# A nanobody at the strand and helices of a thioesterase domain

The surface this nanobody covers is built around an exposed β-strand and a neighboring helix, with charged side chains set among nonpolar ones. It belongs to a thioesterase domain-containing protein from Burkholderiaceae. All structures here are predicted, and each verdict on binding is calculated from them rather than measured.

Target sequence: MLINHTPWFVLHRPRPRATHRLFCFPYAGGGSLLYRSWAFDLPDWLEVVAIEPPGRQTRFAEAALTSLDTMCTALATAAAGLLDKPFGTFGYSLGSVVSIEWTRELARRGLPPPSHAFSAAHRAPHVAPSGPPAHRLSDPELIEWLKAMGGTPAALLSEPEWLGHFLTSLRADLALADGYRVDTPFVLPCGLTVFGGLRDPHVASDALAEWARYSGGPFALHRFDGGHFFLQVWEQEIRNRVVAALTDPT

Starting nanobody: QWQLVESGGGLVQAGGSLRLSCTASGFTGGIKYSGWYRQTAGNEREWVAFIFSDGRTDYADSVKGRFTISRDNAKNTVYLQMNSLKPEDTAVYYCATLVTSRGPLITDYLYWGQGTPVTVSS

Here is the predicted structure of the unmutated complex.
């Protein structure tokens, strides 16, 4: 449901009496549906605001964005009226890049900062990316990359219309972070909680610990037994830590 | 009971030097790295210098060449030597230490000292 009459933010469950919001940013190729269960399973005081990037779902007819600056600018503009309460940000994989850079855009505009940031399954911004840029893979290679990531049903990977559109959106999203690396760590205006998988082949344990340099307040890094998609396995434990950090960050 | 005890702050004339100390005790986990942040009234904290468990160091651009971070493992103490101090270096300086704990999950927490004020007069 689109409460603010903007396509950027989806409230699967509006909570008018919530004291806090959580802005949730999807991985590449994903959208607001990734966070639907969070909107229902998180406590009543926490209203989930899921990001819907262009080129999918309700925004199917829009061209996907390939510029991180353009996306963060659009998100900051669309957030008008949604920053009236304390809020956190949760970014998963590529969503971590978008959410952290959105936080910096809010600061450049003099808008309210988040009270706490959450990053899952992504290296700290100053750590060099590992491996070749996925958006440059051939369609067969990208399909194999998707299979290795998991989370996409095999039947959908065989559907030609869905797959063609999905790969277009996926490449655009992956291009957002192409070459993304900061030279010098910066400090967020808030505390930071980071989640990682112990067996994630894409994110080294030391690359996660480097996130501590970005915290402007309390910091925690929680490591789970799992790969890149540890979130689907450990979802309740991760939600518990999100709740704890937003109520008692110390 | 863990502690981070900072010392060495105070009032100094521009161009002068101070040495900050941060002594860690009571941590049951492994220290990944330690460092210093600083904060002025009405502003966000900024990082200043870090020293990693393997001995690597890193510095904010604003302090490179003037500040040196070091560690004395025997005393479990991290030092920040601040030379050629400027009025812009006036802040509360915080020691921070990243420690890995092994409970039901492997968790790293960043622990903060109480802060030690530094004033650099012109």
């Amino acid at each position: 449901m689109l409460i603010n009459h903007t396509p950027w933010f989806v409230l699967h469950r509006p909570r008018p009496r919530a004291t806090h919001r959580l802005f949730c940013f999807p991985y590449a190729g994903g959208g607001s549906l990734l966070y639907r269960s969070w909107a229902f399973d998180l406590p009543d005081w926490l209203e989930v605001v899921a990001i819907e990037p262009p080129g999918r779902q309700t925004r199917f007819a829009e061209a996907a964005l390939t510029s991180l600056d353009t996306m963060c600018t659009a998100l900051a503009t669309a957030a008008a009226g949604l920053l009236d309460k304390p809020f956190g940000t949760f970014g998963y994989s590529l969503g971590s890049v978008v959410s952290i850079e959105w936080t910096r855009e809010l600061a450049r505009r003099g808008l309210p900062p988040p009270s706490h940031a959450f990053s899952a399954a992504h290296r700290a911004p100053h750590v060099a990316p590992s491996g070749p840029p996925a958006h440059r893979l051939s369609d067969p290679e990208l399909i194999e990359w998707l299979k290795a990531m998991g989370g996409t049903p095999a039947a959908l990977l065989s559907e030609p219309e869905w797959l063609g559109h999905f790969l277009t959106s996926l490449r655009a999203d992956l291009a957002l972070a192409d070459g993304y690396r900061v030279d010098t760590p910066f400090v967020l205006p808030c505390g930071l909680t980071v989640f990682g998988g112990l067996r994630d082949p894409h994110v080294a344990s030391d690359a996660l610990a480097e996130w501590a340099r970005y915290s402007g307040g309390p910091f925690a890094l929680h490591r789970f037994d799992g790969g890149h998609f540890f979130l689907q396995v450990w979802e309740q434990e991760i939600r518990n830590r999100v709740v704890a950090a937003l109520t008692d960050p110390t | 009971q863990w502690q981070l005890v900072e010392s060495g702050g105070g009032l100094v004339q521009a161009g002068g030097s101070l040495r900050l100390s941060c002594t860690a005790s009571g941590f049951t986990g492994g220290i990944k790295y330690s460092g210093w942040y600083r904060q002025t009234a009405g502003n966000e904290r900024e990082w200043v210098a870090f020293i990693f468990s393997d001995g690597r160091t890193d510095y904010a651009d604003s302090v490179k060449g003037r500040f040196t971070i070091s560690r004395d493992n025997a005393k479990n103490t991290v030092y920040l030597q601040m030379n050629s101090l400027k009025p812009e270096d006036t802040a509360v300086y915080y020691c921070a230490t990243l420690v890995t704990s092994r409970g039901p999950l492997i968790t790293d927490y960043l622990y903060w000292g109480q802060g030690t004020p530094v004033t650099v007069s012109s």

In the starting model, the binder's CDR3 runs alongside the strand, with I106, D108 and L110 making backbone hydrogen bonds to target R223, L221 and F219, respectively. CDR1, CDR2 and part of the framework meet the target helix around E210, A212 and R213. Throughout, residues numbered above 122 belong to the target and the rest to the binder. Each design is made from, and compared with, the best so far, called the current lead.

## CDR3 along the strand

The first design, D108I, is predicted to impair binding severely. Binder D108 packs against target L221 and forms a salt bridge with R223, whereas the isoleucine variant cannot be placed reliably on the target. Isoleucine suits β-strands but carries no charge, so loss of the salt bridge is a plausible cause.

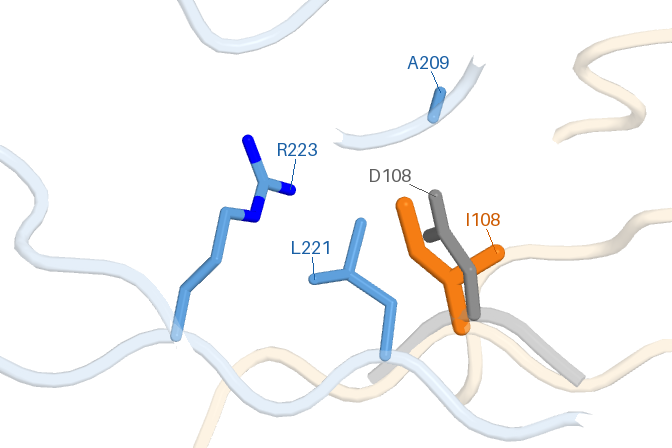
D108I beside target A209, L221 and R223, with the old side chain in gray, the new one in orange and target residues in blue. Throughout, dashed lines are the polar contacts of just the one model drawn; the text counts only contacts that most of the models share.

Next door, T107D is favored by the calculation and becomes the current lead. Threonine and aspartate both hydrogen-bond to target H222 and rest against it, so the contacts do not explain the gain. A negative charge may simply suit a region that contains arginines.

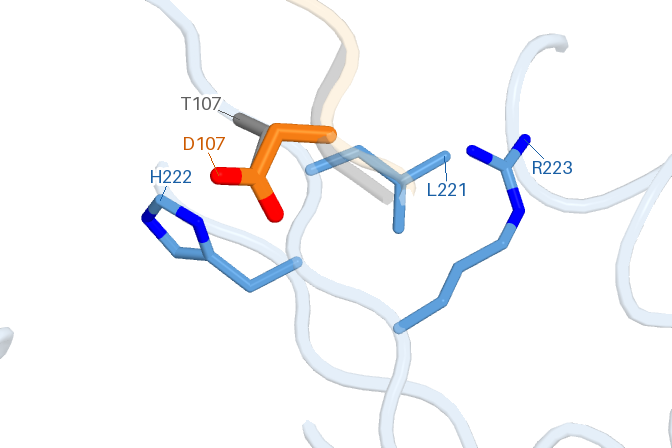
T107D with target L221, H222 and R223.

## The helix face and the end of the strand

F52Y, in CDR2, is predicted to improve binding and is kept. The phenylalanine lies against target E210 and R213. Tyrosine stays against E210 and adds hydrogen bonds to both residues, suggesting that a hydroxyl makes the ring a better partner for this charged face.

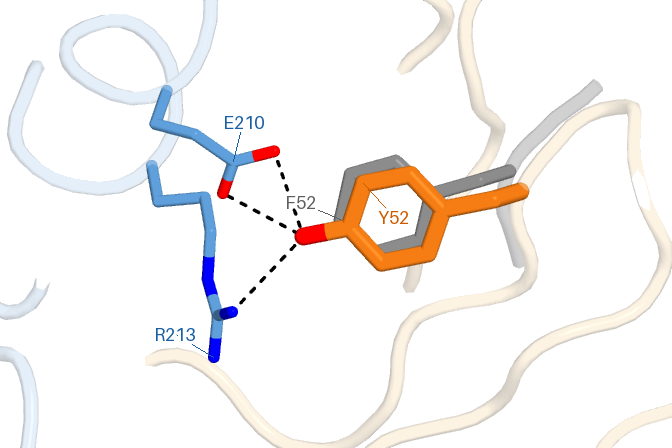
F52Y with target E210 and R213.

The calculation favors Y33D+L105H, and both edits enter the current lead. In CDR1, Y33 contacts target A212 and R213 and hydrogen-bonds to the R213 backbone, while the smaller D33 touches A209 instead. In CDR3, L105 has by this stage no consistent partner, but H105 meets target F224 and W234.

Elsewhere, binder D107 gains a salt bridge with target R241, and binder K32 is no longer near the like charge of R223. Against this, binder Y37 loses contacts and D58 comes close to the negative E210. With so much changing together, neither edit can take the credit alone.

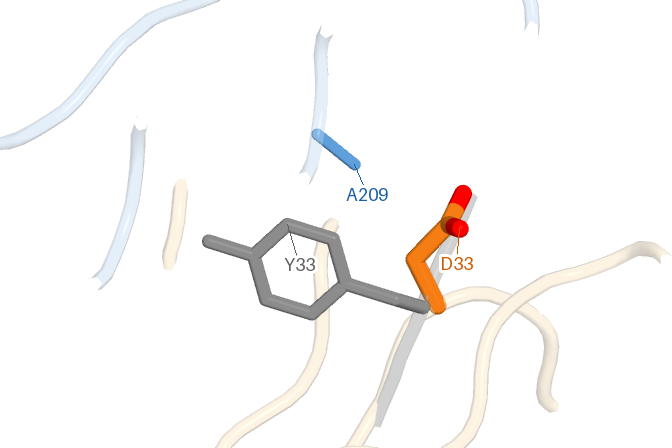
Y33D near target A209, with the old binder superimposed on the new pose.

Y52R is disfavored, so tyrosine stays. Y52 covers target A209 and E210, whereas arginine forms a salt bridge with E210 and leaves A209. Binder R56 loses its own bridge to E210, and D33 also parts from A209. The new ion pair appears merely to replace an existing one, at a cost in packing.

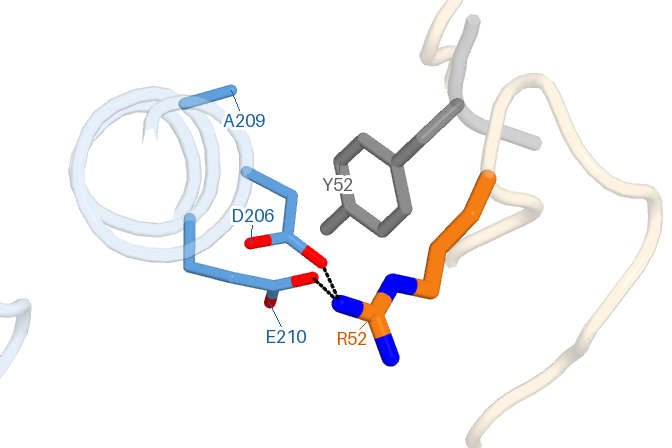
Y52R with target D206, A209 and E210.

## CDR3 around target H222 to F224

The reversion D107T is predicted to impair binding greatly and is dropped. Threonine preserves the hydrogen bond and packing with target H222 but cannot form the salt bridge to R241, and binder H105 also loses touch with W234. This points to charge as the useful feature of D107.

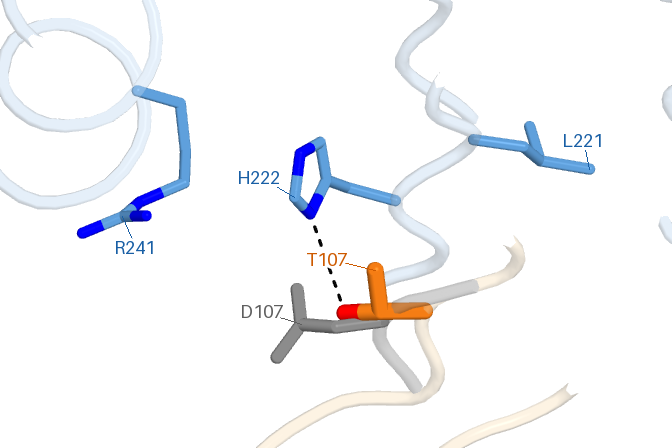
D107T with target L221, H222 and R241.

The calculation disfavors I106Q, leaving the current lead unchanged. Isoleucine packs against target L198 and R223 while pairing with the R223 backbone. Glutamine retains a backbone hydrogen bond to R223 but gives up the packing, and contacts along the helix rearrange. A polar amide is probably a poorer match for a leucine and the hydrocarbon stem of an arginine.

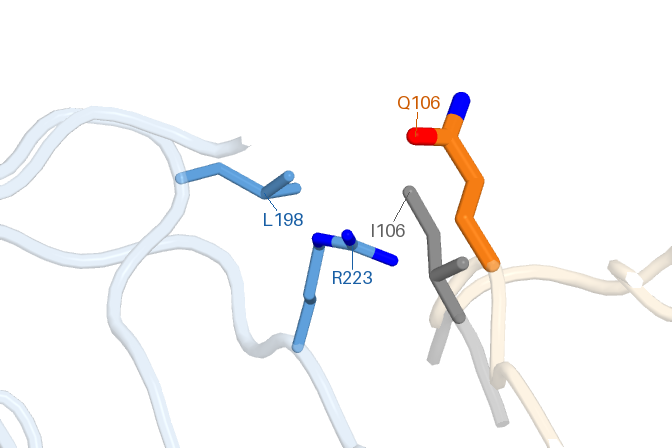
I106Q with target L198 and R223.

H105A is predicted to improve binding and is carried forward. Histidine reaches target F224 and W234, while alanine touches only F224. The adjacent binder P104 now settles against target E237, and Y37 loses its hydrogen bond to the A212 backbone. The loop may sit more comfortably without histidine, although the contacts offer no clear explanation.

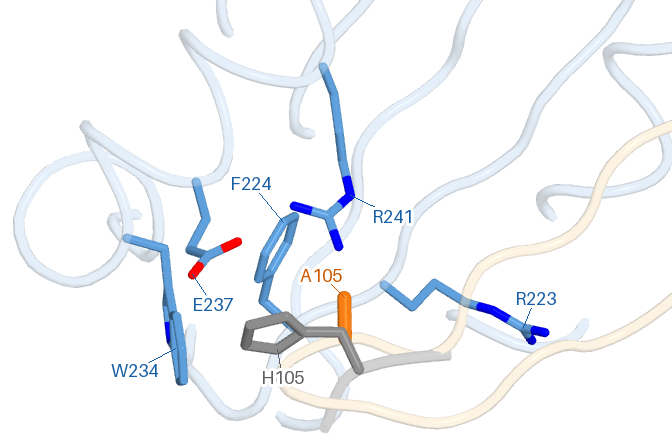
H105A with target R223, F224, W234, E237 and R241.

A105G leaves predicted binding about the same, and alanine remains. Alanine's methyl group rests on target F224, whereas glycine only grazes R223 and F224. That small patch of packing seems to contribute little.

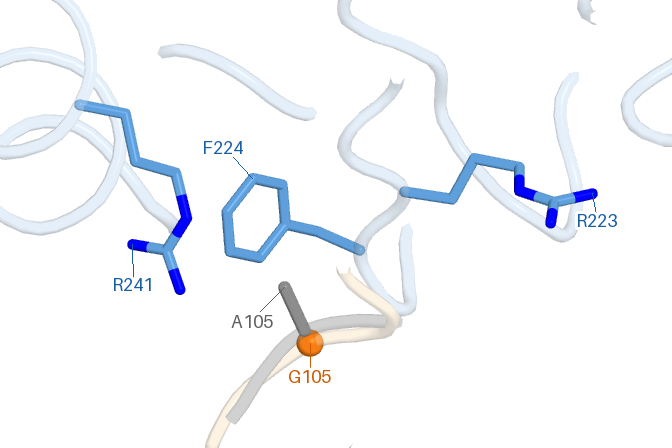
A105G with target R223, F224 and R241.

## The strand from target F219 to H222

L110W is strongly disfavored by the calculation and is set aside. Like leucine, tryptophan lies against target F219 and pairs with its backbone, and it also reaches A212. However, binder L98 loses contact with F219, and D33 and Y52 lose A209, even as Y52 gains hydrogen bonds to E210 and R213. The bulky ring may disturb the way the binder fits across strand and helix.

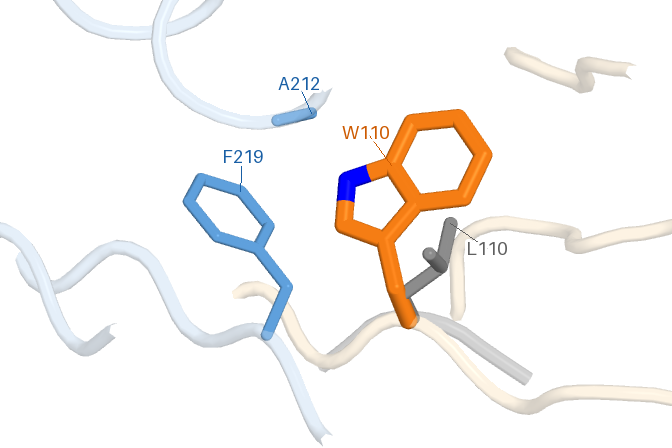
L110W with target A212 and F219.

D107Y+L110R is predicted to impair binding sharply, and neither edit is kept. The design removes the acid that pairs with target R241 and puts a charge where leucine meets the nonpolar F219. No dependable bound arrangement emerges, so the new contacts are unknown, and either edit or both could be responsible.

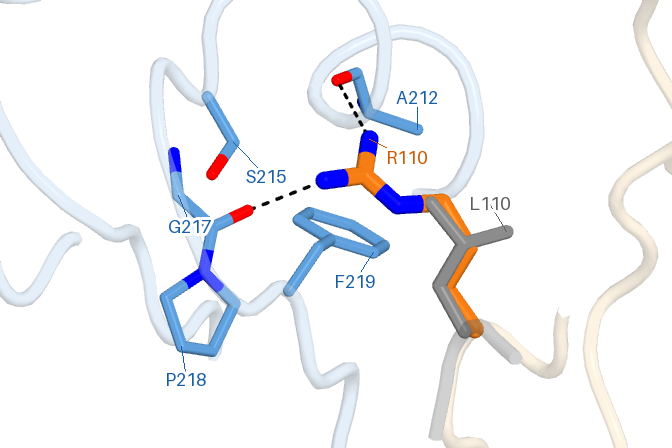
L110R with target A212, S215, G217, P218 and F219.

D107T, now tried with alanine at binder position 105, is again heavily disfavored. The aspartate engages target H222 and R241, but with threonine the model this time finds no trustworthy placement for the binder. The repeated result supports a role for the negative charge, and D107 stays.

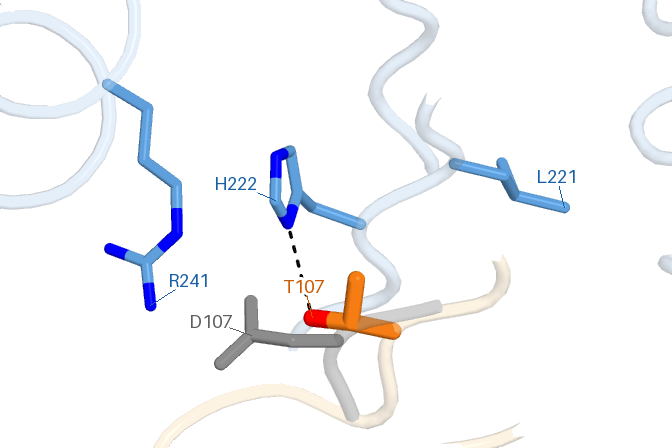
D107T beside target L221, H222 and R241.

## Around target R223 and F224, and across to the helix

A105I makes no appreciable difference to predicted binding, so the current lead keeps alanine. Isoleucine extends beyond target F224 to W234, E237 and R241, while binder P104 loses its contact with E237. Since glycine, alanine and isoleucine fare alike, filling this space seems to bring little net benefit.

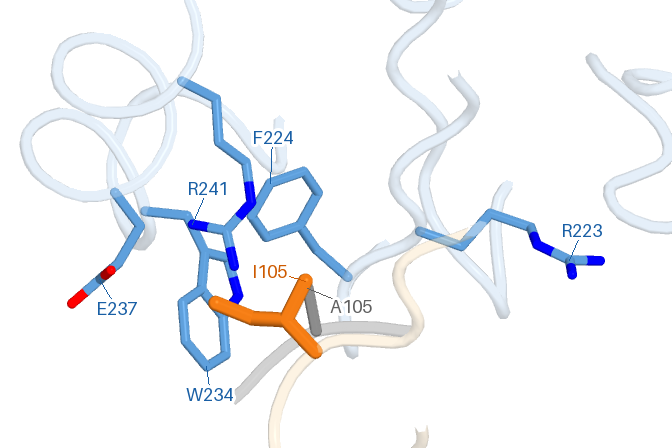
A105I with target R223, F224, W234, E237 and R241.

The calculation is essentially indifferent to D108E, and aspartate is retained. Both acids pair with the backbone of target L221 and form a salt bridge with R223. The site apparently tolerates an extra methylene group when the charge is preserved.

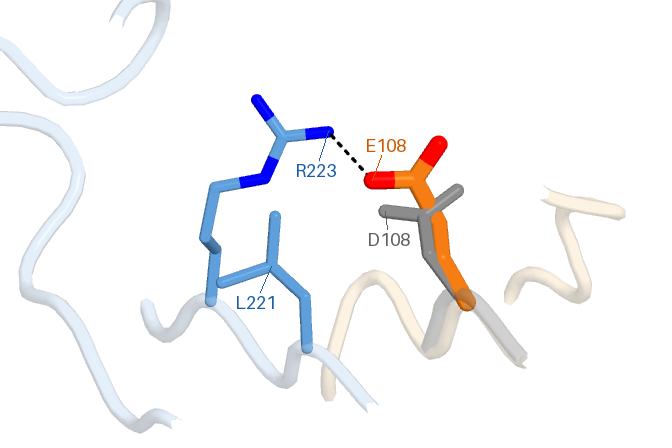
D108E with target L221 and R223.

D108F is predicted to impair binding by a wide margin and is discarded. Phenylalanine cannot replace the salt bridge to target R223, and the modelled complex is too uncertain to show new contacts. Taken with the isoleucine and glutamate designs, this suggests that position 108 needs an acid.

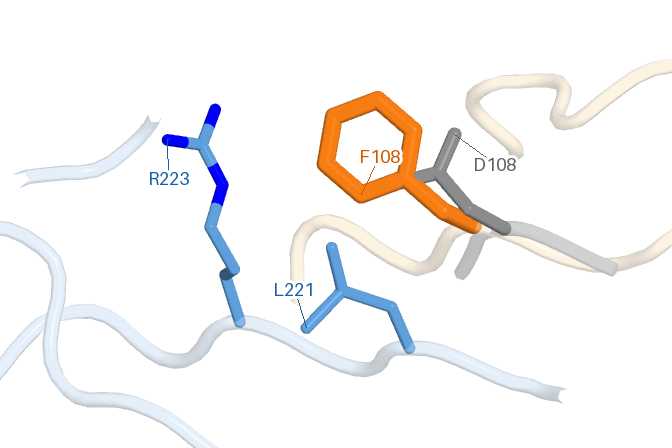
D108F with target L221 and R223.

Y52F+A105L, which restores two starting residues, is strongly disfavored and is not adopted. F52 keeps the tyrosine's contact with target E210 but not with A209, and L105 touches F224 as alanine does. The binder shifts on the target, separating D33 from A209, P104 from E237 and I106 from L198. The earlier gain from F52Y hints that losing the hydroxyl matters, but this design cannot apportion the loss between its edits.

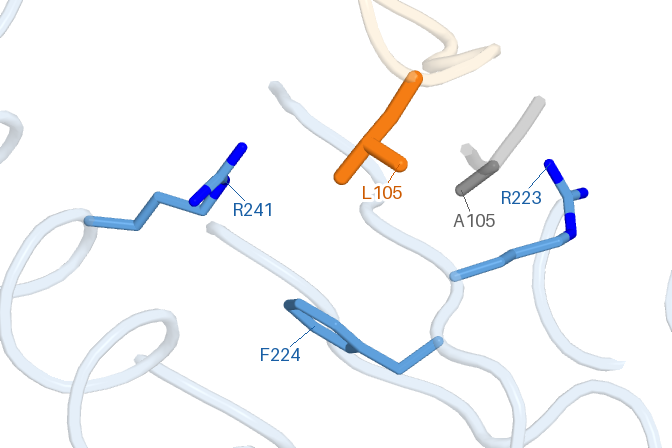
A105L near target R223, F224 and R241, with the old binder superimposed on the new pose.

## The whole interface

The best design overall is Y33D+F52Y+L105A+T107D. It is predicted to improve binding greatly over the starting nanobody, and its interface is modelled with confidence.

Final nanobody: QWQLVESGGGLVQAGGSLRLSCTASGFTGGIKDSGWYRQTAGNEREWVAFIYSDGRTDYADSVKGRFTISRDNAKNTVYLQMNSLKPEDTAVYYCATLVTSRGPAIDDYLYWGQGTPVTVSS

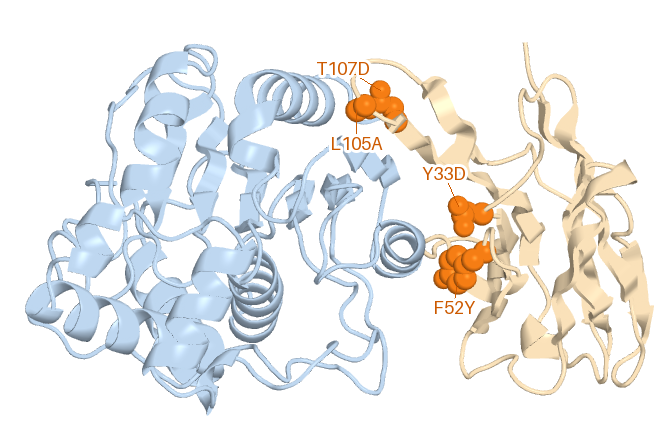
The whole final complex, with the target in pale blue, the binder in pale orange and side chains that differ from the start as orange spheres.

The predictions favor a binder whose CDR3 pairs backbone to backbone with the target strand from F219 to R223 and presents acids to the nearby arginines. Binder position 107 does best with aspartate, facing target H222 and R241, and position 108 accepts aspartate or glutamate opposite R223. Aliphatic side chains are favored on either side of these acids, with I106 against target L198 and L110 against F219.

On the helix, the calculation prefers tyrosine at binder position 52, over target A209 and E210, while binder R56 and D58 form salt bridges with E210 and R213, respectively. D33 also touches this helix, though its own contribution is never isolated. Position 105 is more permissive: glycine and isoleucine do about as well as alanine, which is favored over histidine.

The edits to avoid, according to the predictions, are those that remove either CDR3 acid, put glutamine at 106, enlarge 110 to tryptophan, place arginine at 52, or combine phenylalanine at 52 with leucine at 105. A side chain that gains contacts of its own is not necessarily favored, especially when its neighbors lose theirs.